Scientist: The target is the bacterial mono-oxygenase ydhR: MSSLKKVFVYTELQFSVPFEDVPWKKINEGIKKQEGFVRKTWLSGLNSGTVGGLYEFNSLESAQKFAWDYFPNEPRAFGVSFQTKLFDGEIVEAASRDMNSPHYD

The starting antibody Fv is: VH: EVQLVQSGAEVKKPGASVKVSCKASGYTITDYWMHWVRQAPGQGLEWIGYIYPHLGIATYRRKFQGRVTMTADTSTSTVYMELSSLRSEDTAVYYCARTEGMTQSLGYWGQGTLVTVSS VL: DVQVTQSPSSLSASVGDRVTITCRSSQSIKFGFSFDSLSWYLHKPGKAPQLLIYEGDIRASGVPDRFSGSGSGTDFTLTISSLQPEDFATYYCQQFENQTLTFGQGTKVEIK

Colleague: Every structure and every change in binding here comes from prediction, not measurement.

Scientist: Numbering each chain sequentially, with H: for heavy, L: for light and no prefix for the target, does H:M102→N + L:G32→Y bind more tightly or more loosely than the start?

Colleague: Far more loosely, by prediction. In the start, H:M102 in CDR-H3 lies against a largely nonpolar patch of F15, V17, V22 and P23, while the backbone of L:G32 in CDR-L1 hydrogen-bonds to Y70. The mutant cannot be placed reliably, so its contacts are unknown. A short, polar asparagine probably suits that patch poorly, but either swap could be responsible.

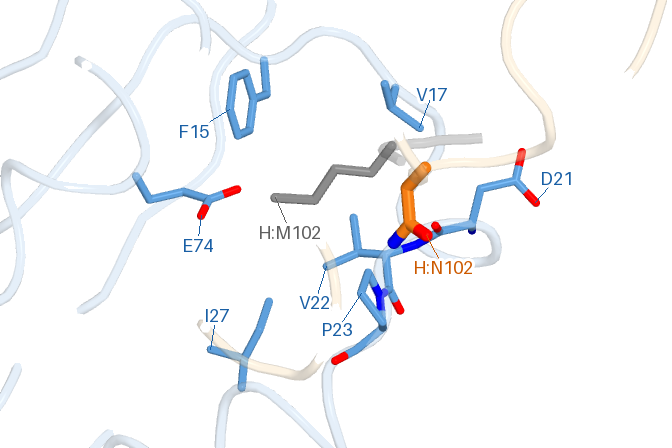
H:M102→N is overlaid on the starting pose, with the old side chain gray, the new one orange and target residues, including F15, V17, V22 and P23, blue. Each close-up shows one of several predicted models, with close polar atoms joined by dashes; the description keeps to bonds found in a majority of the models.

Scientist: Is H:E100→K a downgrade from the start?

Colleague: No, it is a large predicted upgrade and becomes the current lead. The CDR-H3 glutamate has no stable target contact, the lysine only grazes D21, and L:Q99 loses its hydrogen bond to the R76 backbone. Contacts alone don't explain the gain. Reversing the charge near acidic D21 may turn repulsion into attraction.

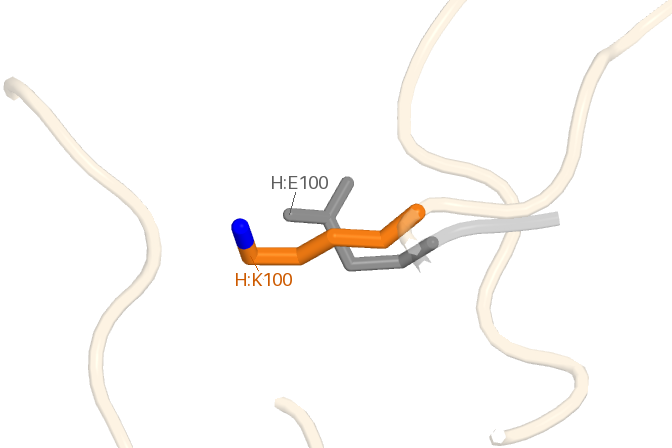
H:E100→K is shown with no target residue near enough to draw.

Scientist: Is adding L:G32→F + L:I58→T a gain, a loss or neutral?

Colleague: A predicted gain, and both swaps join the current lead. Where glycine only brushes E74, L:F32 rests against the helix residues I27 and E74, and its backbone hydrogen-bonds to E74. In CDR-L2, threonine turns a marginal contact with K26 into a hydrogen bond. L:F33 also reaches Q34, though H:M102 loses contacts with D21 and E74. Added nonpolar burial and the new hydroxyl could both help.

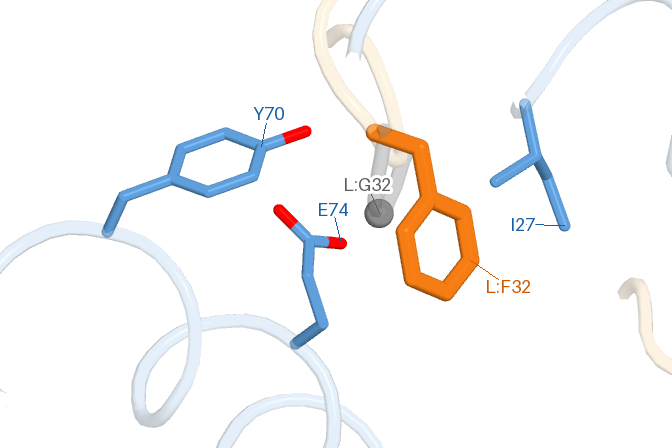
L:G32→F appears beside I27, Y70 and E74, with the previous binder overlaid on the new pose.

Scientist: Would H:Q104→W bind better or worse than the current lead?

Colleague: About the same in the predictions, so glutamine stays. Either side chain at this CDR-H3 position leans on F78. L:F31 picks up A77, while H:Y50 loses its hydrogen bond to the F78 backbone. There seems to be room for a big ring, but no net reward.

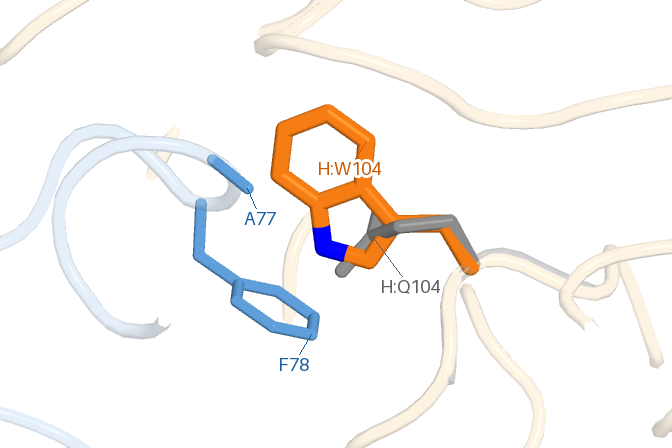
H:Q104→W is shown with A77 and F78.

Scientist: How does predicted affinity change with L:F32→E + L:N98→I?

Colleague: It falls. Glutamate gives up the ring's contacts with I27 and E74 and only skims Y70. In CDR-L3, isoleucine settles against A77, which asparagine hardly reaches, while L:F31 and L:F33 change partners. Placing a negative charge near E74 is a plausible cost, though the swaps aren't separated.

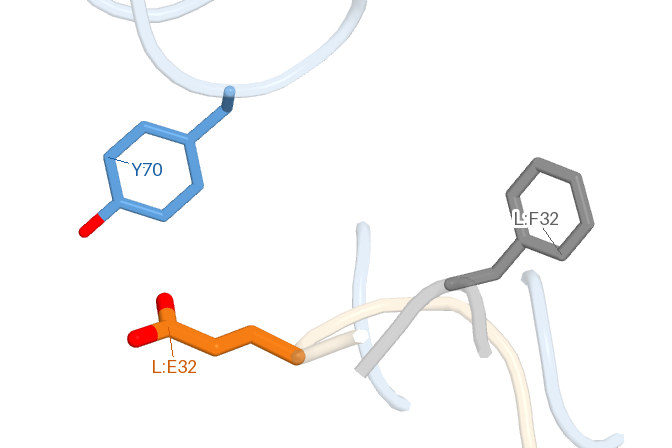
L:F32→E appears near Y70, with the previous binder overlaid on the new pose.

Scientist: Does H:Q104→L + L:F32→V + L:F33→L hold the target more tightly or more loosely?

Colleague: Much more loosely, as modelled. H:L104 still meets F78. L:V32 trades I27 for Y70 and N73, while L:L33 touches I27 in place of G30, Q34 and Y70. L:S34 also loses its hydrogen bond to the K26 backbone. All the replacements are nonpolar, which suggests that shape matters as well as hydrophobicity.

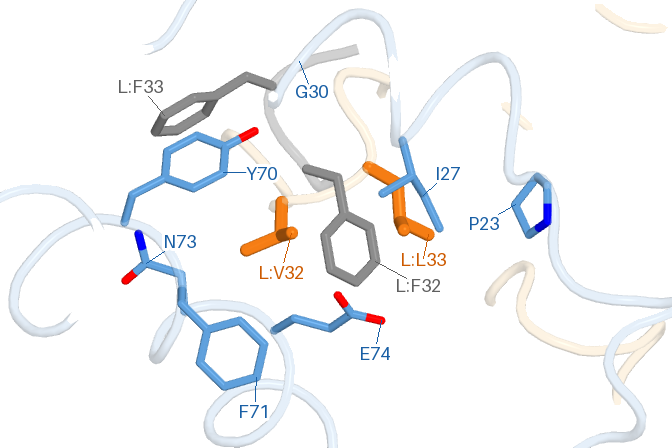
L:F32→V + L:F33→L is shown among target residues including I27, G30, Y70, N73 and E74.

Scientist: Should H:H54→N + L:F32→M count as a downgrade?

Colleague: Yes, a large one in predicted binding. H:H54 in CDR-H2 fits against Q14, S16 and G49, hydrogen-bonding to Q14 and the G49 backbone. Asparagine replaces all that with a hydrogen bond to S16. Methionine still covers I27 and E74, though its backbone bond moves to Y70, so the histidine's loss looks the likelier cause.

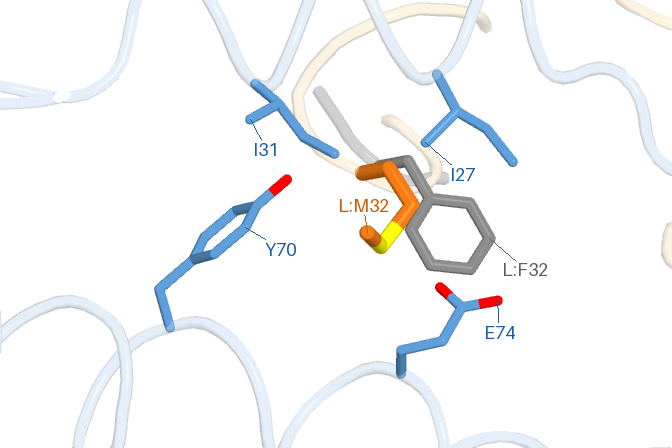
L:F32→M is shown with I27, I31, Y70 and E74.

Scientist: How would you label H:Y52→V + H:L55→M + L:F31→Q: gain, loss or neutral?

Colleague: A large predicted loss. In the current lead, H:Y52 hydrogen-bonds to S16 and the backbone of Q14 and S16, H:L55 lies against Q14 and V80, and L:F31 meets F78. No trustworthy bound structure emerges for the mutant. Removing aromatic rings from both CDR-H2 and CDR-L1 may loosen two footholds at once.

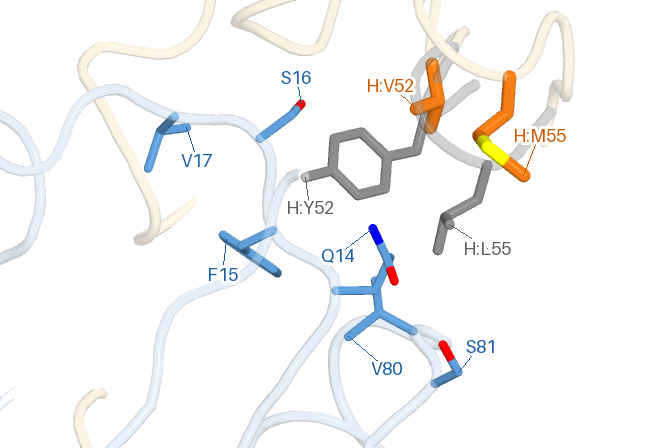
H:Y52→V + H:L55→M is shown near target residues including Q14, S16 and V80.

Scientist: Is H:H54→F + L:F32→M + L:D36→N a better or worse binder?

Colleague: Neither; it is expected to bind about as well, and the current lead stands. H:F54 lacks histidine's hydrogen bonds but sits against F15, S16 and G49. L:M32 only brushes K26, I27 and G30, and neither L:D36 nor L:N36 holds a contact. Methionine is tolerated in this combination, which points again to H:H54→N as the earlier problem.

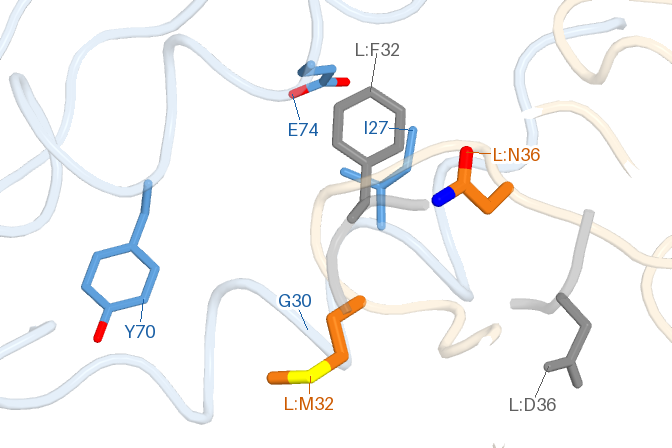
L:F32→M + L:D36→N is shown with I27, G30, Y70 and E74.

Scientist: What happens to affinity with H:Y52→N + H:H54→K + L:F32→L?

Colleague: Predicted affinity falls steeply. The swaps remove both CDR-H2 rings that engage Q14 and S16, plus the CDR-L1 ring on I27 and E74. The mutant's placement is too uncertain to show what replaces those contacts or which swap costs most.

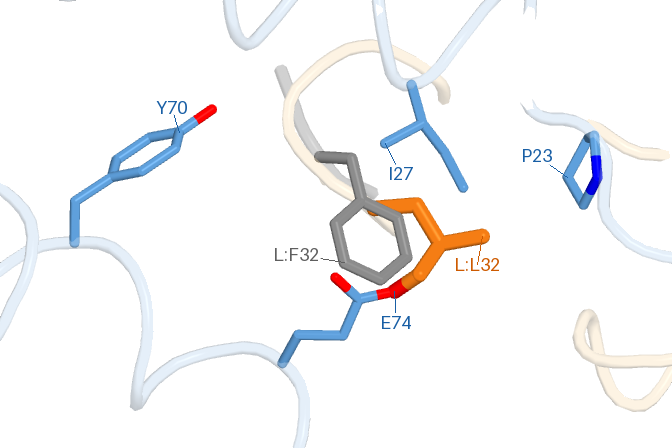
L:F32→L is shown with P23, I27, Y70 and E74.

Scientist: Does H:H54→S alone tighten or loosen binding?

Colleague: It is predicted to loosen it. Serine hardly reaches S16, and histidine's packing and hydrogen bonds with Q14 and G49 disappear. Since the phenylalanine mutant holds level, a flat ring spanning these target loops probably matters more than polarity.

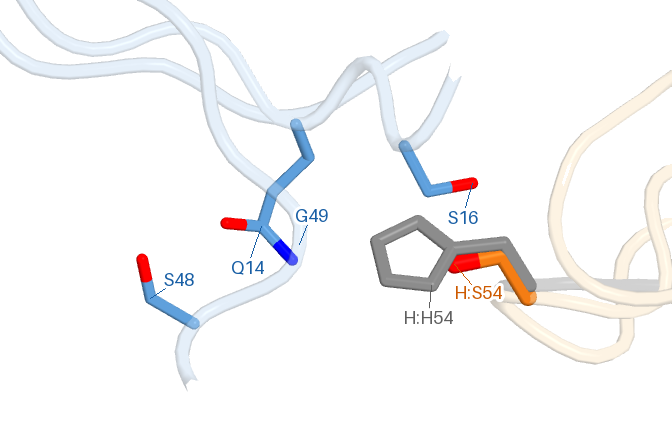
H:H54→S is shown with Q14, S16, S48 and G49.

Scientist: Is H:Y50→N a step down?

Colleague: No, the predictions make it a sideways move, and it isn't kept. This CDR-H2 tyrosine hydrogen-bonds to the F78 backbone, whereas asparagine has no lasting contact. H:Y52 also loses its bond to Q14, but H:W33 gains V80, H:M102 gains I27 and L:F96 gains A77. That added packing may compensate.

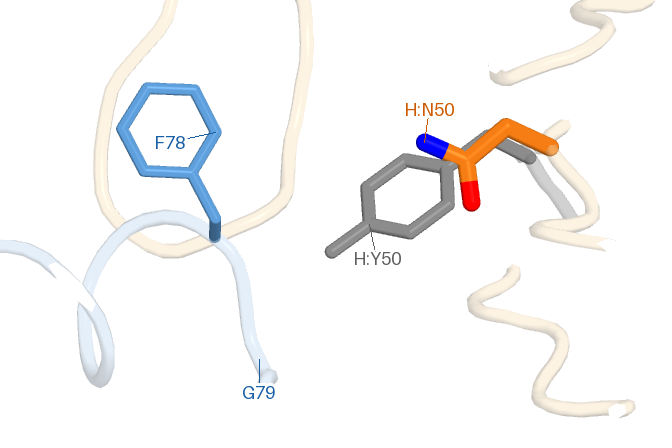
H:Y50→N is shown with F78 and G79.

Scientist: Gain, loss or neutral for H:I57→K + L:F35→V + L:S37→L?

Colleague: A large predicted gain, and all three enter the current lead. In CDR-H2, H:K57 hydrogen-bonds to the backbone of G79, which isoleucine only grazes. In CDR-L1, valine keeps P23 and K26 but releases I27, and leucine just reaches F78, where serine has no stable contact. Elsewhere, H:M102 regains its backbone bond with D21, H:T103 meets P23 and L:F31 meets F15, although L:E55 loses its salt bridge to K26. The loops may seat better overall, but no single swap can take the credit.

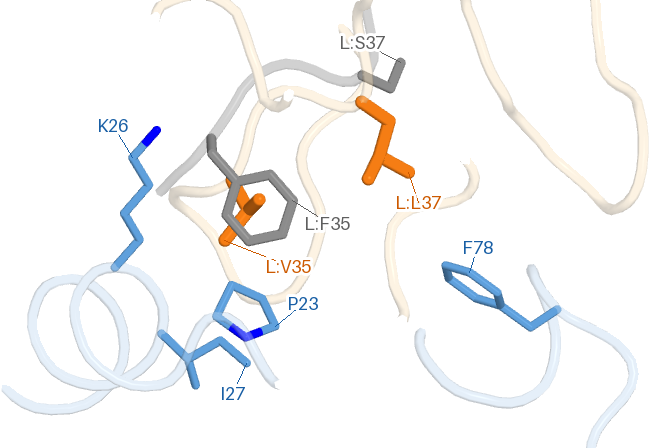
L:F35→V + L:S37→L is shown with P23, K26, I27 and F78.

Scientist: Would H:Q104→L + L:F32→K do better or worse than that lead?

Colleague: Far worse in computed binding. Leucine keeps the F78 contact. Lysine retains I27 and E74, exchanges F71 for Y70 and even forms a salt bridge with E74, while the L:E55 bridge to K26 returns. However, H:M102 loses V17, L:F33 loses F66 and L:V35 loses P23. The charge pairs apparently cannot repay the lost nonpolar packing.

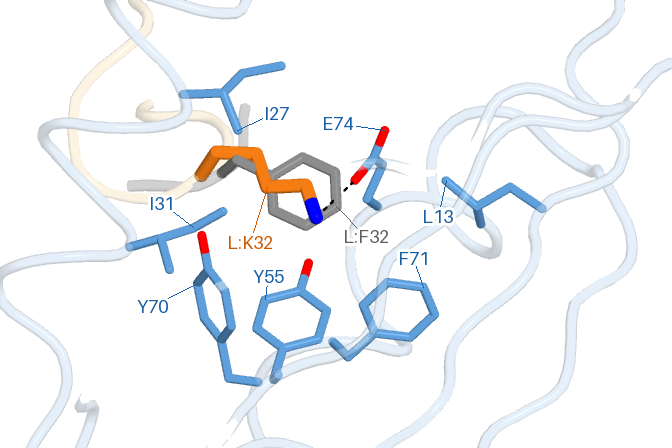
L:F32→K is shown among target residues including I27, Y70, F71 and E74.

Scientist: Describe the change in affinity from H:Y52→F + L:F31→K + L:E55→L.

Colleague: Predicted affinity drops sharply. Without the hydroxyl, H:F52 loses the hydrogen bonds to Q14 and S16. L:K31 only skims E74, where phenylalanine lies against F15, E74 and F78. L:L55 trades a backbone hydrogen bond to K26 for packing against P23 and K26. H:Y32 and H:W33 also lose V17. The first two swaps look costliest, but neither is isolated.

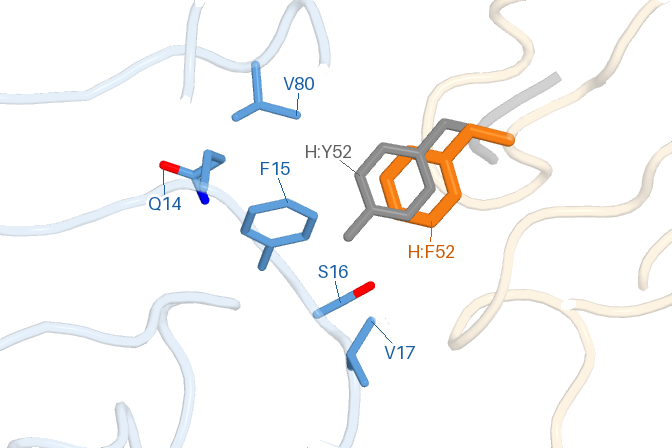
H:Y52→F is shown with Q14, F15, S16, V17 and V80.

Scientist: Is binding tighter or looser with H:H54→S + L:F31→V + L:F96→W?

Colleague: Much looser, according to the predictions. Serine again gives up Q14 and G49, and valine keeps F78 but no longer reaches F15 or E74. In CDR-L3, tryptophan retains F78 and adds a hydrogen bond to the A77 backbone, while H:W33, H:Y50 and H:L55 lose contacts. Serine alone hurts an earlier lead, and shrinking L:F31 may add to the damage.

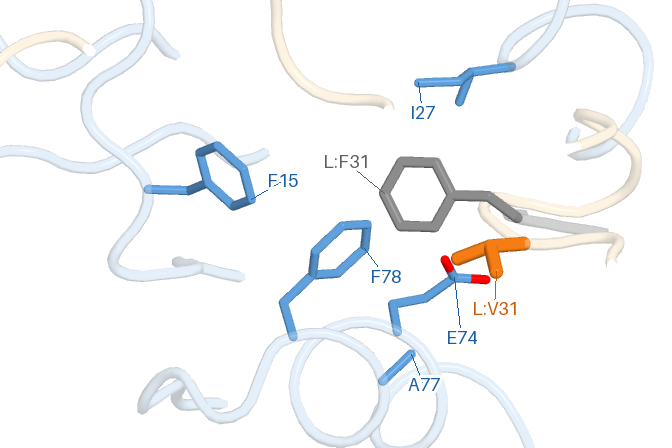
L:F31→V is shown with F15, I27, E74, A77 and F78.

Scientist: Would you call H:T30→L + L:F33→I + L:S34→Q a downgrade?

Colleague: Yes, a predicted downgrade. In CDR-H1, leucine keeps threonine's hydrogen bond to S16, which comes from the binder's backbone. L:I33 only brushes Y70, whereas the ring spans G30, Q34, F66 and Y70. L:Q34 exchanges serine's bond to the K26 backbone for packing along K26, E29 and G30, and L:F31 loses F15. Losing the broad ring is a likely contributor.

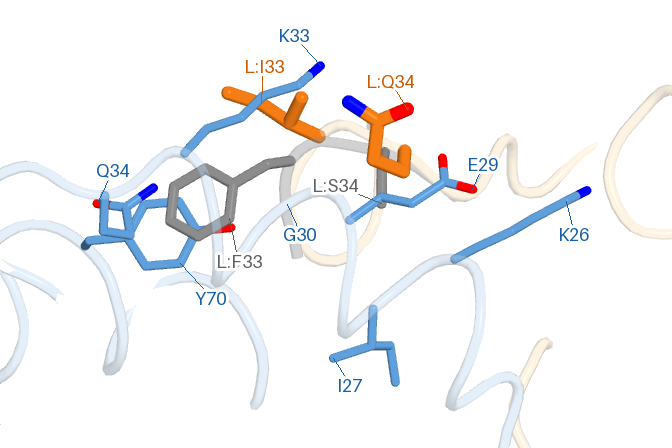
L:F33→I + L:S34→Q is shown near target residues including K26, E29, G30, Q34 and Y70.

Scientist: Which design comes out best overall?

Colleague: The one carrying H:I57→K + H:E100→K + L:G32→F + L:F35→V + L:S37→L + L:I58→T. It is predicted to bind far better than the start, with a confidently modelled interface: VH: EVQLVQSGAEVKKPGASVKVSCKASGYTITDYWMHWVRQAPGQGLEWIGYIYPHLGKATYRRKFQGRVTMTADTSTSTVYMELSSLRSEDTAVYYCARTKGMTQSLGYWGQGTLVTVSS VL: DVQVTQSPSSLSASVGDRVTITCRSSQSIKFFFSVDLLSWYLHKPGKAPQLLIYEGDTRASGVPDRFSGSGSGTDFTLTISSLQPEDFATYYCQQFENQTLTFGQGTKVEIK

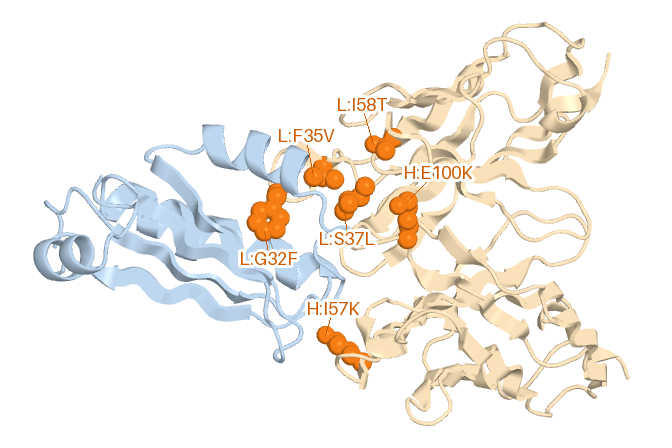
The whole final complex shows the target in pale blue, the binder in pale orange and side chains that differ from the start as orange spheres.

Scientist: So what does this target want from a binder?

Colleague: The predictions favor rings along the target's loops: tyrosine at H:Y52 to hydrogen-bond with Q14 and S16, and histidine, or perhaps phenylalanine, at H:H54 to reach G49. Nonpolar H:M102 covers F15, V17, V22 and P23. Against the helices, they favor the aromatic run of L:F31, L:F32 and L:F33, with L:F96 also on F78.

The clearest single improvement is lysine in place of glutamate at H:100, near D21. H:K57, L:V35 and L:L37 are supported as a group, and L:T58 only alongside L:F32. H:Y50 and H:Q104 each tolerate a substitution.

The predictions argue against small polar residues at H:54. From combined swaps, they also caution against replacing H:Y52 or H:M102, and against trading the rings at L:31 to L:33 for charged or branched aliphatic side chains, even when a new salt bridge forms.